# Side-chain replacements in a minibinder against SUMO3

The target is small ubiquitin-related modifier 3 (SUMO3) from the ananassae subgroup, and the binder has 82 residues.

Target sequence: MSGANCNQKIKLWMQSMDGYRMPCKVDRFHPLATMLRDTYRQIRGRWNGRMKLTFDGQQIMEWDTCNSLGLADDDLIDVYIARYGDGPK

Starting binder: SEILDFYRKNRKDIIKAAKNGDKDAVYRFHAAMGGPTRKFSRADQEEIFELFEALIKSPSNAEKTMAKIIDAIAKAEKRANQ

A model of the two together, with the target as the first chain:
Amino acid sequence: MSGANCNQKIKLWMQSMDGYRMPCKVDRFHPLATMLRDTYRQIRGRWNGRMKLTFDGQQIMEWDTCNSLGLADDDLIDVYIARYGDGPK
Amino acid sequence: SEILDFYRKNRKDIIKAAKNGDKDAVYRFHAAMGGPTRKFSRADQEEIFELFEALIKSPSNAEKTMAKIIDAIAKAEKRANQ
């Protein structure tokens, strides 16, 4: 794979449940979820709850990359933040 | 298979990248087959990813870890084709 060392980034959008859109520039070949969470923290700060990231209705897993998901520039990632198991029940 | 052929062909380069501490290259090698490996079970995809993480975290074991990666892919592919 002669292009395995390509250092290309793409621009994605994250949208939280309140409709706020956040730009996110990510490396196409690095684990995506970590980069998205880091960008969210930089823009919105820490969150209270578990973050779930989805693309096209599918959860983005820790091993997924832009490449494995077939993501392109300007694709939209949905961000859901759920409170911890509906409290201490 | 296409996935096994890729990793067998690039085995030496992946081991070299790991031993050089080149995390970017190791991630790129994992990502290269990310499309085809989506047919694998989530458990198999997780195991393979954890082995690639182990290449980064323990580069002194890169040869052994790469052998485990190839074995894990072969088993994942057999399961996916059933």
């Amino acid at each position: 794979m002669s292009g395995a060392n390509c250092n290309q980034k793409i621009k994605l959008w994250m949208q939280s449940m309140d409709g706020y859109r956040m730009p996110c520039k990510v490396d196409r070949f690095h684990p995506l979820a970590t980069m998205l969470r880091d960008t969210y923290r930089q823009i919105r700060g820490r969150w209270n709850g578990r973050m779930k990231l989805t693309f096209d209705g599918q959860q983005i897993m820790e091993w997924d990359t832009c490449n494995s998901l077939g993501l392109a520039d300007d694709d939209l990632i949905d961000v859901y933040i759920a409170r911890y198991g509906d409290g201490p029940k | 298979s296409e996935i096994l052929d890729f990793y067998r062909k690039n085995r030496k380069d992946i081991i070299k990248a790991a031993k050089n501490g080149d995390k970017d290259a190791v991630y790129r090698f994992h990502a290269a087959m990310g499309g085809p490996t989506r047919k694998f079970s989530r458990a198999d995809q997780e195991e393979i990813f954890e082995l690639f993480e182990a290449l980064i975290k323990s580069p002194s074991n890169a040869e052994k870890t790469m052998a485990k990666i190839i074995d894990a892919i072969a088993k994942a592919e057999k399961r996916a084709n059933q």

The site includes the target's loop residues Phe29, His30, Pro31, Glu62, Trp63 and Asp64, along with helical Asn67 and Ser68. The binder faces it with helices 2 and 3. Every structure and outcome here is computational, and no assay stands behind any of them.

Each design makes one replacement in the binder and is compared with the working design, the best so far.

## Contacts along helices 2 and 3

Once F49I is introduced, the binder is predicted to bind much more weakly. Phe49, on helix 3, lies against the target's Pro31, Glu62 and Trp63, whereas the isoleucine variant has no reliable placement. A shorter, branched side chain probably cannot cover the same surface as the ring.

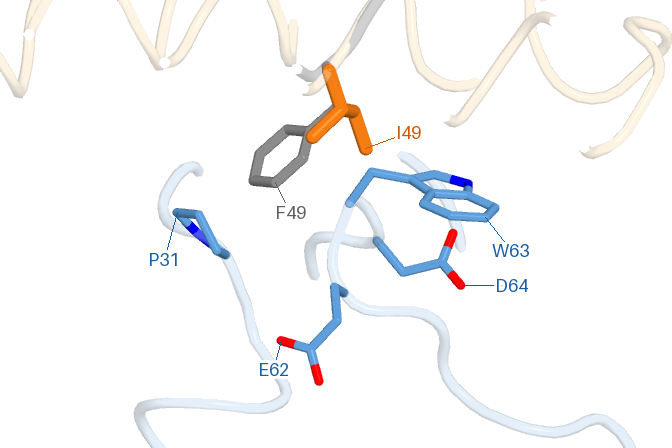
F49I, overlaid on the earlier design's pose near target Pro31, Glu62, Trp63 and Asp64, with the old side chain gray, the new one orange and target residues blue. Each close-up shows one of several predicted models, with close polar atoms joined by dashes; the description keeps to bonds found in a majority of the models.

Against the working design, R28G is predicted to leave a far poorer binder. Arg28, on helix 2, rests against the target's Phe29, and with glycine the binding geometry becomes uncertain. Glycine offers nothing to cover that ring and may also loosen the helix.

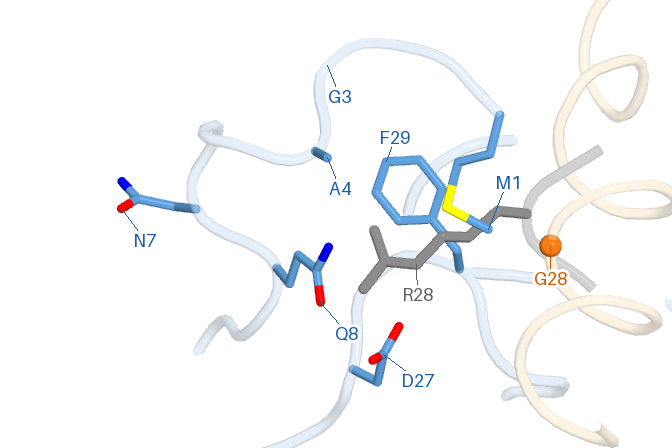
R28G, with target residues including Asn7, Gln8 and Phe29.

Bottom line on R38A: much poorer predicted binding. Arg38, on helix 2, forms a salt bridge with the target's Asp64. Alanine has neither the charge nor the reach for this, which likely explains why the variant finds no convincing position on the target.

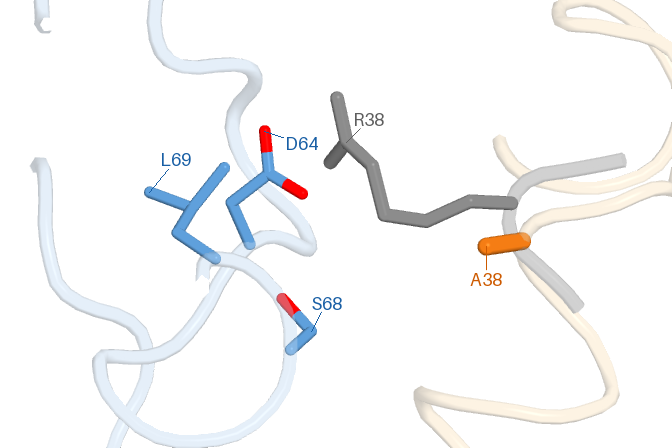
R38A, with target Asp64, Ser68 and Leu69.

A31N comes out far weaker than the working design in prediction. Ala31, on helix 2, touches the target's Phe29 while its backbone hydrogen-bonds to the target's Asn67. The variant's placement is unresolved, but so close an approach plausibly leaves little room for a larger, polar group.

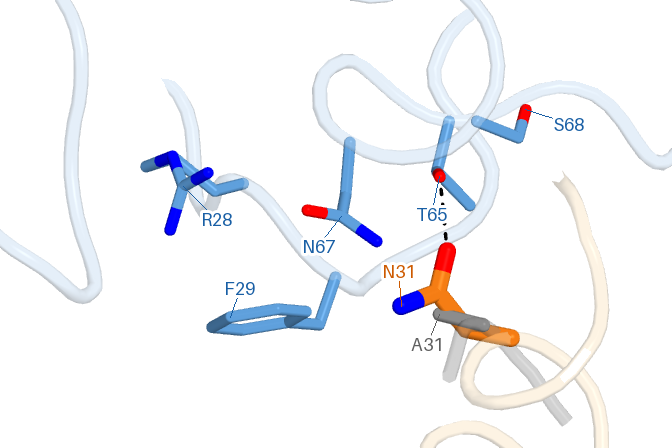
A31N, with target Phe29, Thr65, Asn67 and Ser68.

For G34F, computed binding to the target is much lower. Gly34, on helix 2, only grazes the target's Ser68, and with phenylalanine no dependable complex emerges. The ring may be too bulky for this spot.

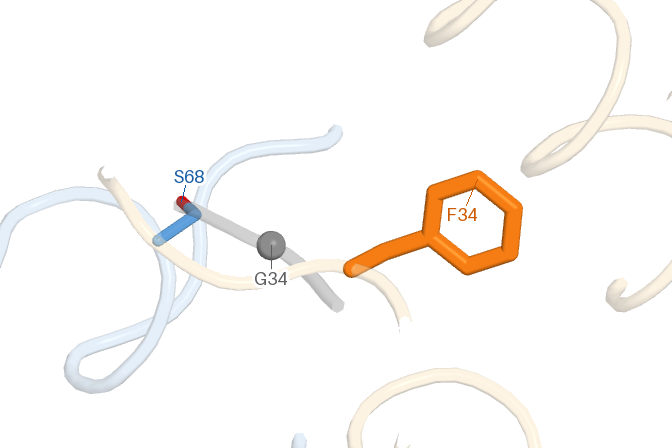
G34F, with target Ser68.

With E46P in place, the modelled binder becomes much weaker. Glu46 lies against the target's Trp63, while the proline variant has no settled orientation. Proline lacks a backbone amide hydrogen and probably distorts helix 3 where it meets the tryptophan.

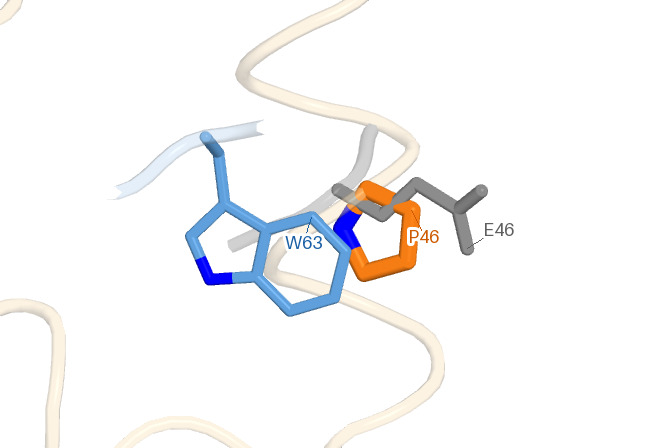
E46P, with target Trp63.

Y27F is predicted to make a poorer binder than the working design. Tyr27, on helix 2, sits against the target's His30 and Pro31. Phenylalanine drops only the hydroxyl, yet the complex becomes uncertain, and the tyrosine's contacts do not show why.

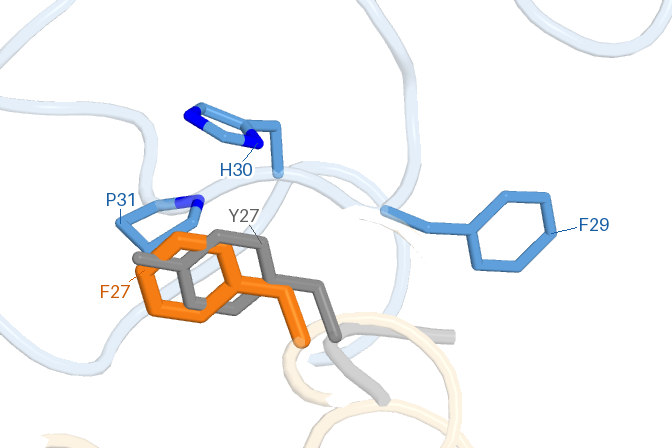
Y27F, with target Phe29, His30 and Pro31.

The verdict on R28E is poorer computed binding. Arginine's contact with the target's Phe29 gives way to an ill-defined arrangement. Glutamate is shorter and negatively charged, so it is probably a worse partner for an aromatic face. The starting binder is still the working design.

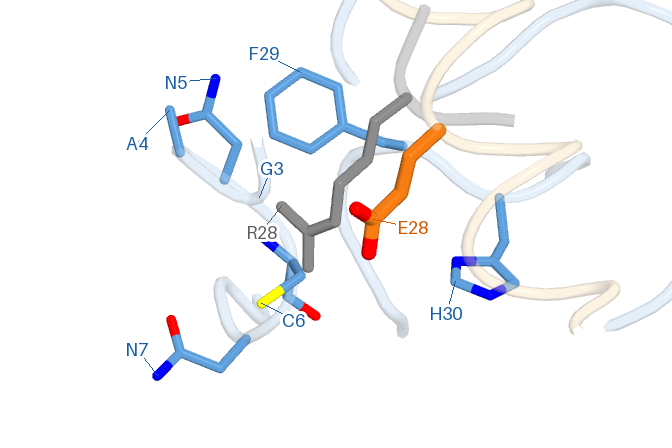
R28E, with target residues including Cys6, Phe29 and His30.

## Around the target's Trp63, Asp64 and Ser68

Set beside the working design, E46K is stronger in prediction. Lysine lies against the target's Trp63 just as glutamate does. Elsewhere, binder Arg42 gains contact with the target's Met61, and binder Glu50 comes near the target's like-charged Glu62. A positive charge plausibly suits a tryptophan flanked by the acidic Glu62 and Asp64. E46K is carried forward.

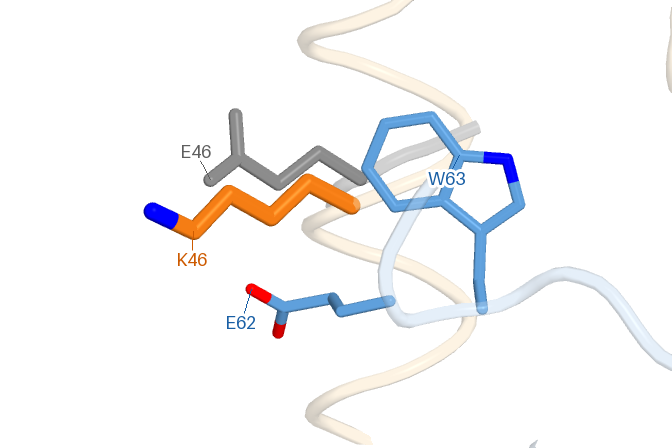
E46K, with target Glu62 and Trp63.

For R38N, predicted binding falls sharply. In the working design, Arg38 hydrogen-bonds to the target's Gln58 as well as pairing with its Asp64, but asparagine holds no lasting contact. Binder Arg42 also leaves the target's Trp63, and binder Glu50 moves away from its Glu62. As with alanine, a short, neutral side chain seems unable to stand in for arginine.

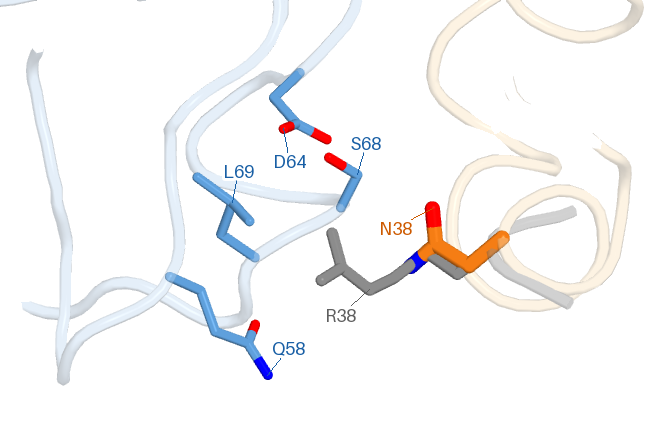
R38N, with target Gln58, Asp64, Ser68 and Leu69.

Once R42K is introduced, the binder is expected to bind more tightly. Arg42, on helix 3, touches the target's Met61 and Trp63, while lysine keeps the charge and only the Trp63 contact. The contacts alone do not explain the gain. R42K joins E46K in the working design.

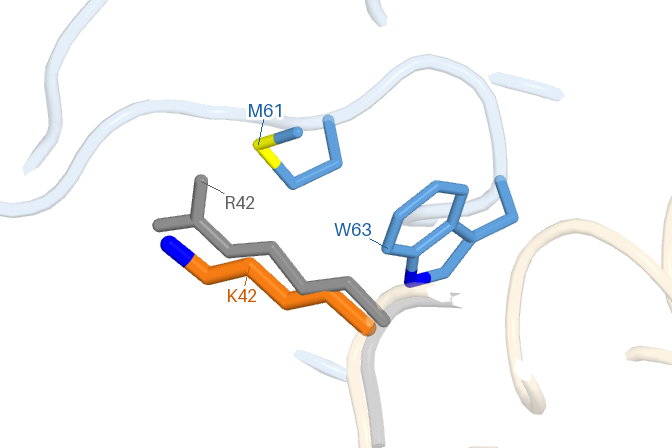
R42K, with target Met61 and Trp63.

Against the working design, G34L leaves a far poorer binder in prediction. Leucine turns glycine's glancing touch on the target's Ser68 into real packing, but binder Ala31 loses its backbone hydrogen bond to the target's Asn67. Together with the phenylalanine result, this suggests that bulk here props helix 2 away from the target.

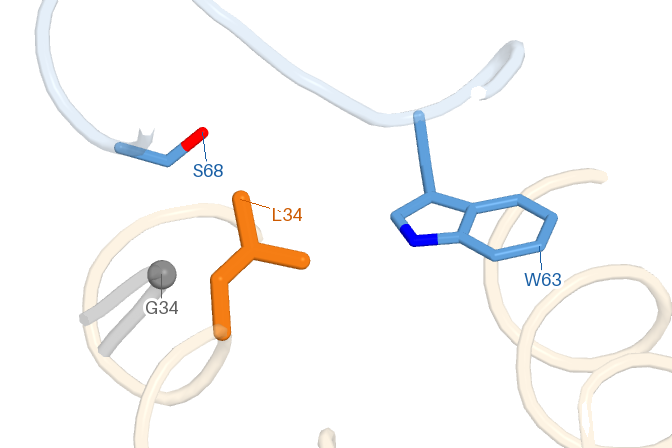
G34L, with target Trp63 and Ser68.

Bottom line on E50V: predicted binding is about the same. Glu50, on helix 3, sits near the target's Glu62, and valine removes that pairing of like charges without forming a stable contact of its own. Any repulsion here appears to cost little. The working design keeps Glu50.

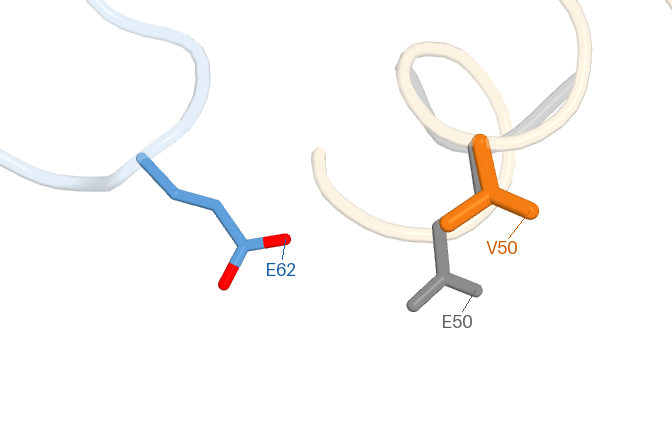
E50V, with target Glu62.

## Helix 2 near the target's Phe29 and Pro31

Y27F, now made alongside Lys42 and Lys46, is predicted to be far weaker than the working design. Phenylalanine meets the target's His30 and Pro31 just as tyrosine does, so these contacts leave the loss unexplained. Two setbacks in different backgrounds nonetheless suggest that the hydroxyl matters.

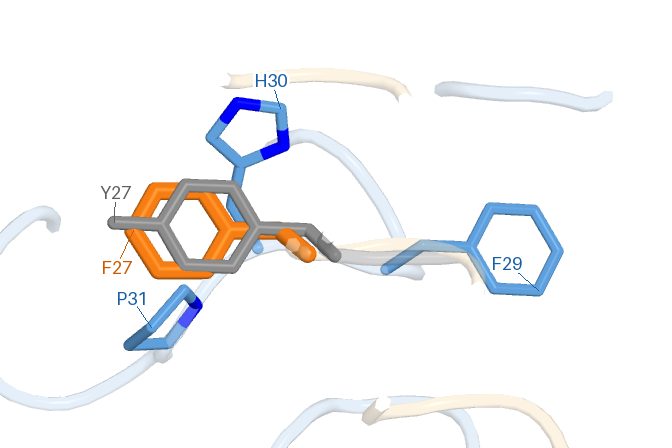
Y27F, with target Phe29, His30 and Pro31.

For R28Y, computed binding to the target is higher. Arg28 here touches the target's Phe29 and hydrogen-bonds to its Gln8. Tyrosine gives up that bond but spans the target's Met1, Cys6 and Phe29, and binder Ala31 gains contact with the target's Thr65. A broad aromatic ring appears to suit this largely nonpolar patch. R28Y enters the working design.

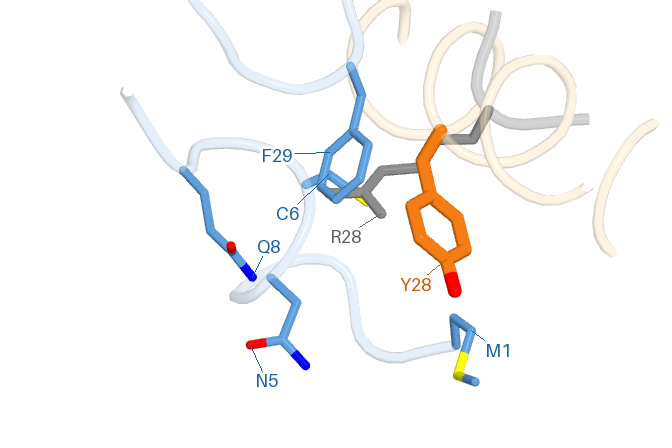
R28Y, with target Met1, Cys6, Gln8 and Phe29.

When Y28H is introduced, predicted binding becomes much weaker. Histidine keeps the contact with the target's Phe29 but loses its Met1 and Cys6, and binder Ala31 parts from the target's Thr65. The smaller, more polar ring probably covers too little of the patch.

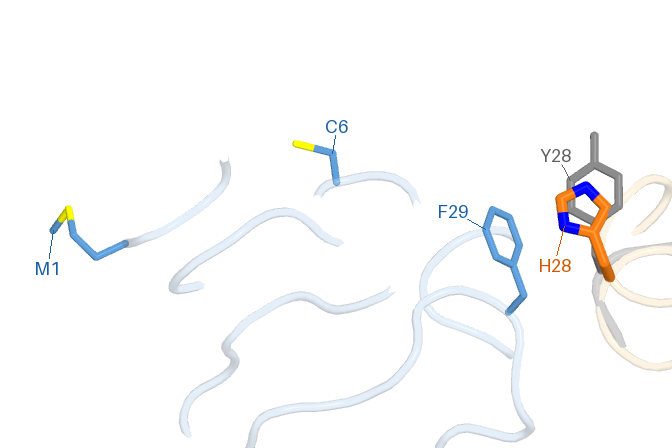
Y28H, with target Met1, Cys6 and Phe29.

Relative to the working design, H30M is predicted to give a far poorer binder. The binder's His30, on helix 2, lies against the target's Trp63, whereas methionine only brushes the target's Pro31, Trp63 and Thr65. Binder Tyr28 also loses the target's Cys6. A flat, rigid ring may seat against tryptophan better than a flexible chain does.

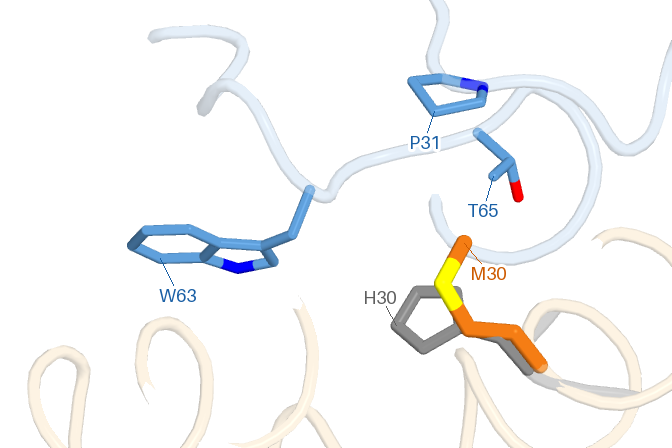
H30M, with target Pro31, Trp63 and Thr65.

## The complex as a whole

The best design overall carries R28Y, R42K and E46K. It is predicted to bind far better than the starting binder, with a confidently modelled interface.

Final binder: SEILDFYRKNRKDIIKAAKNGDKDAVYYFHAAMGGPTRKFSKADQKEIFELFEALIKSPSNAEKTMAKIIDAIAKAEKRANQ

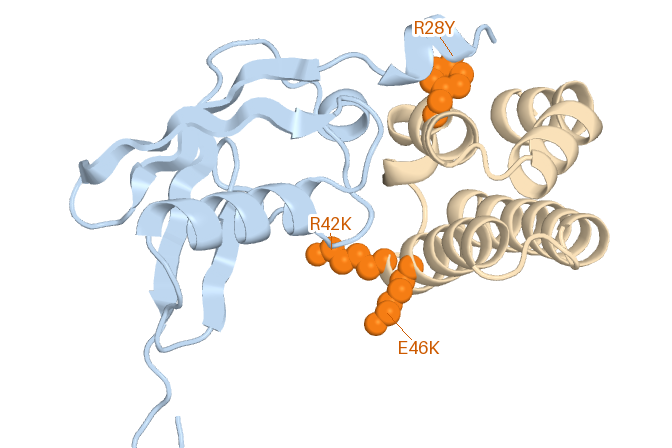
The final complex, with the target pale blue, the binder pale orange and side chains that differ from the start shown as orange spheres.

## What this target wants

The predictions favor a binder that surrounds the target's Trp63. Rings do well at binder positions 30 (histidine) and 49 (phenylalanine), as does lysine at 42 and 46. Binder Gln45 also hydrogen-bonds to this tryptophan, though its importance is untested. Beside it, a long, positive arginine at binder position 38 reaches the target's Asp64 and Gln58.

Along helix 2, the predictions favor tyrosine at 27, against the target's His30 and Pro31, and at 28, across its Met1, Cys6 and Phe29. Small residues are preferred at 31 and 34, alanine and glycine respectively, where the binder approaches the target's Asn67 and Ser68. Binder position 50 accepts either glutamate or valine.

The predictions argue against added bulk at binder positions 31 and 34, short neutral side chains at 38, and proline at 46. They also disfavor glycine, glutamate or histidine at 28, removal of the hydroxyl at 27, and trading the rings at 30 and 49 for methionine and isoleucine respectively.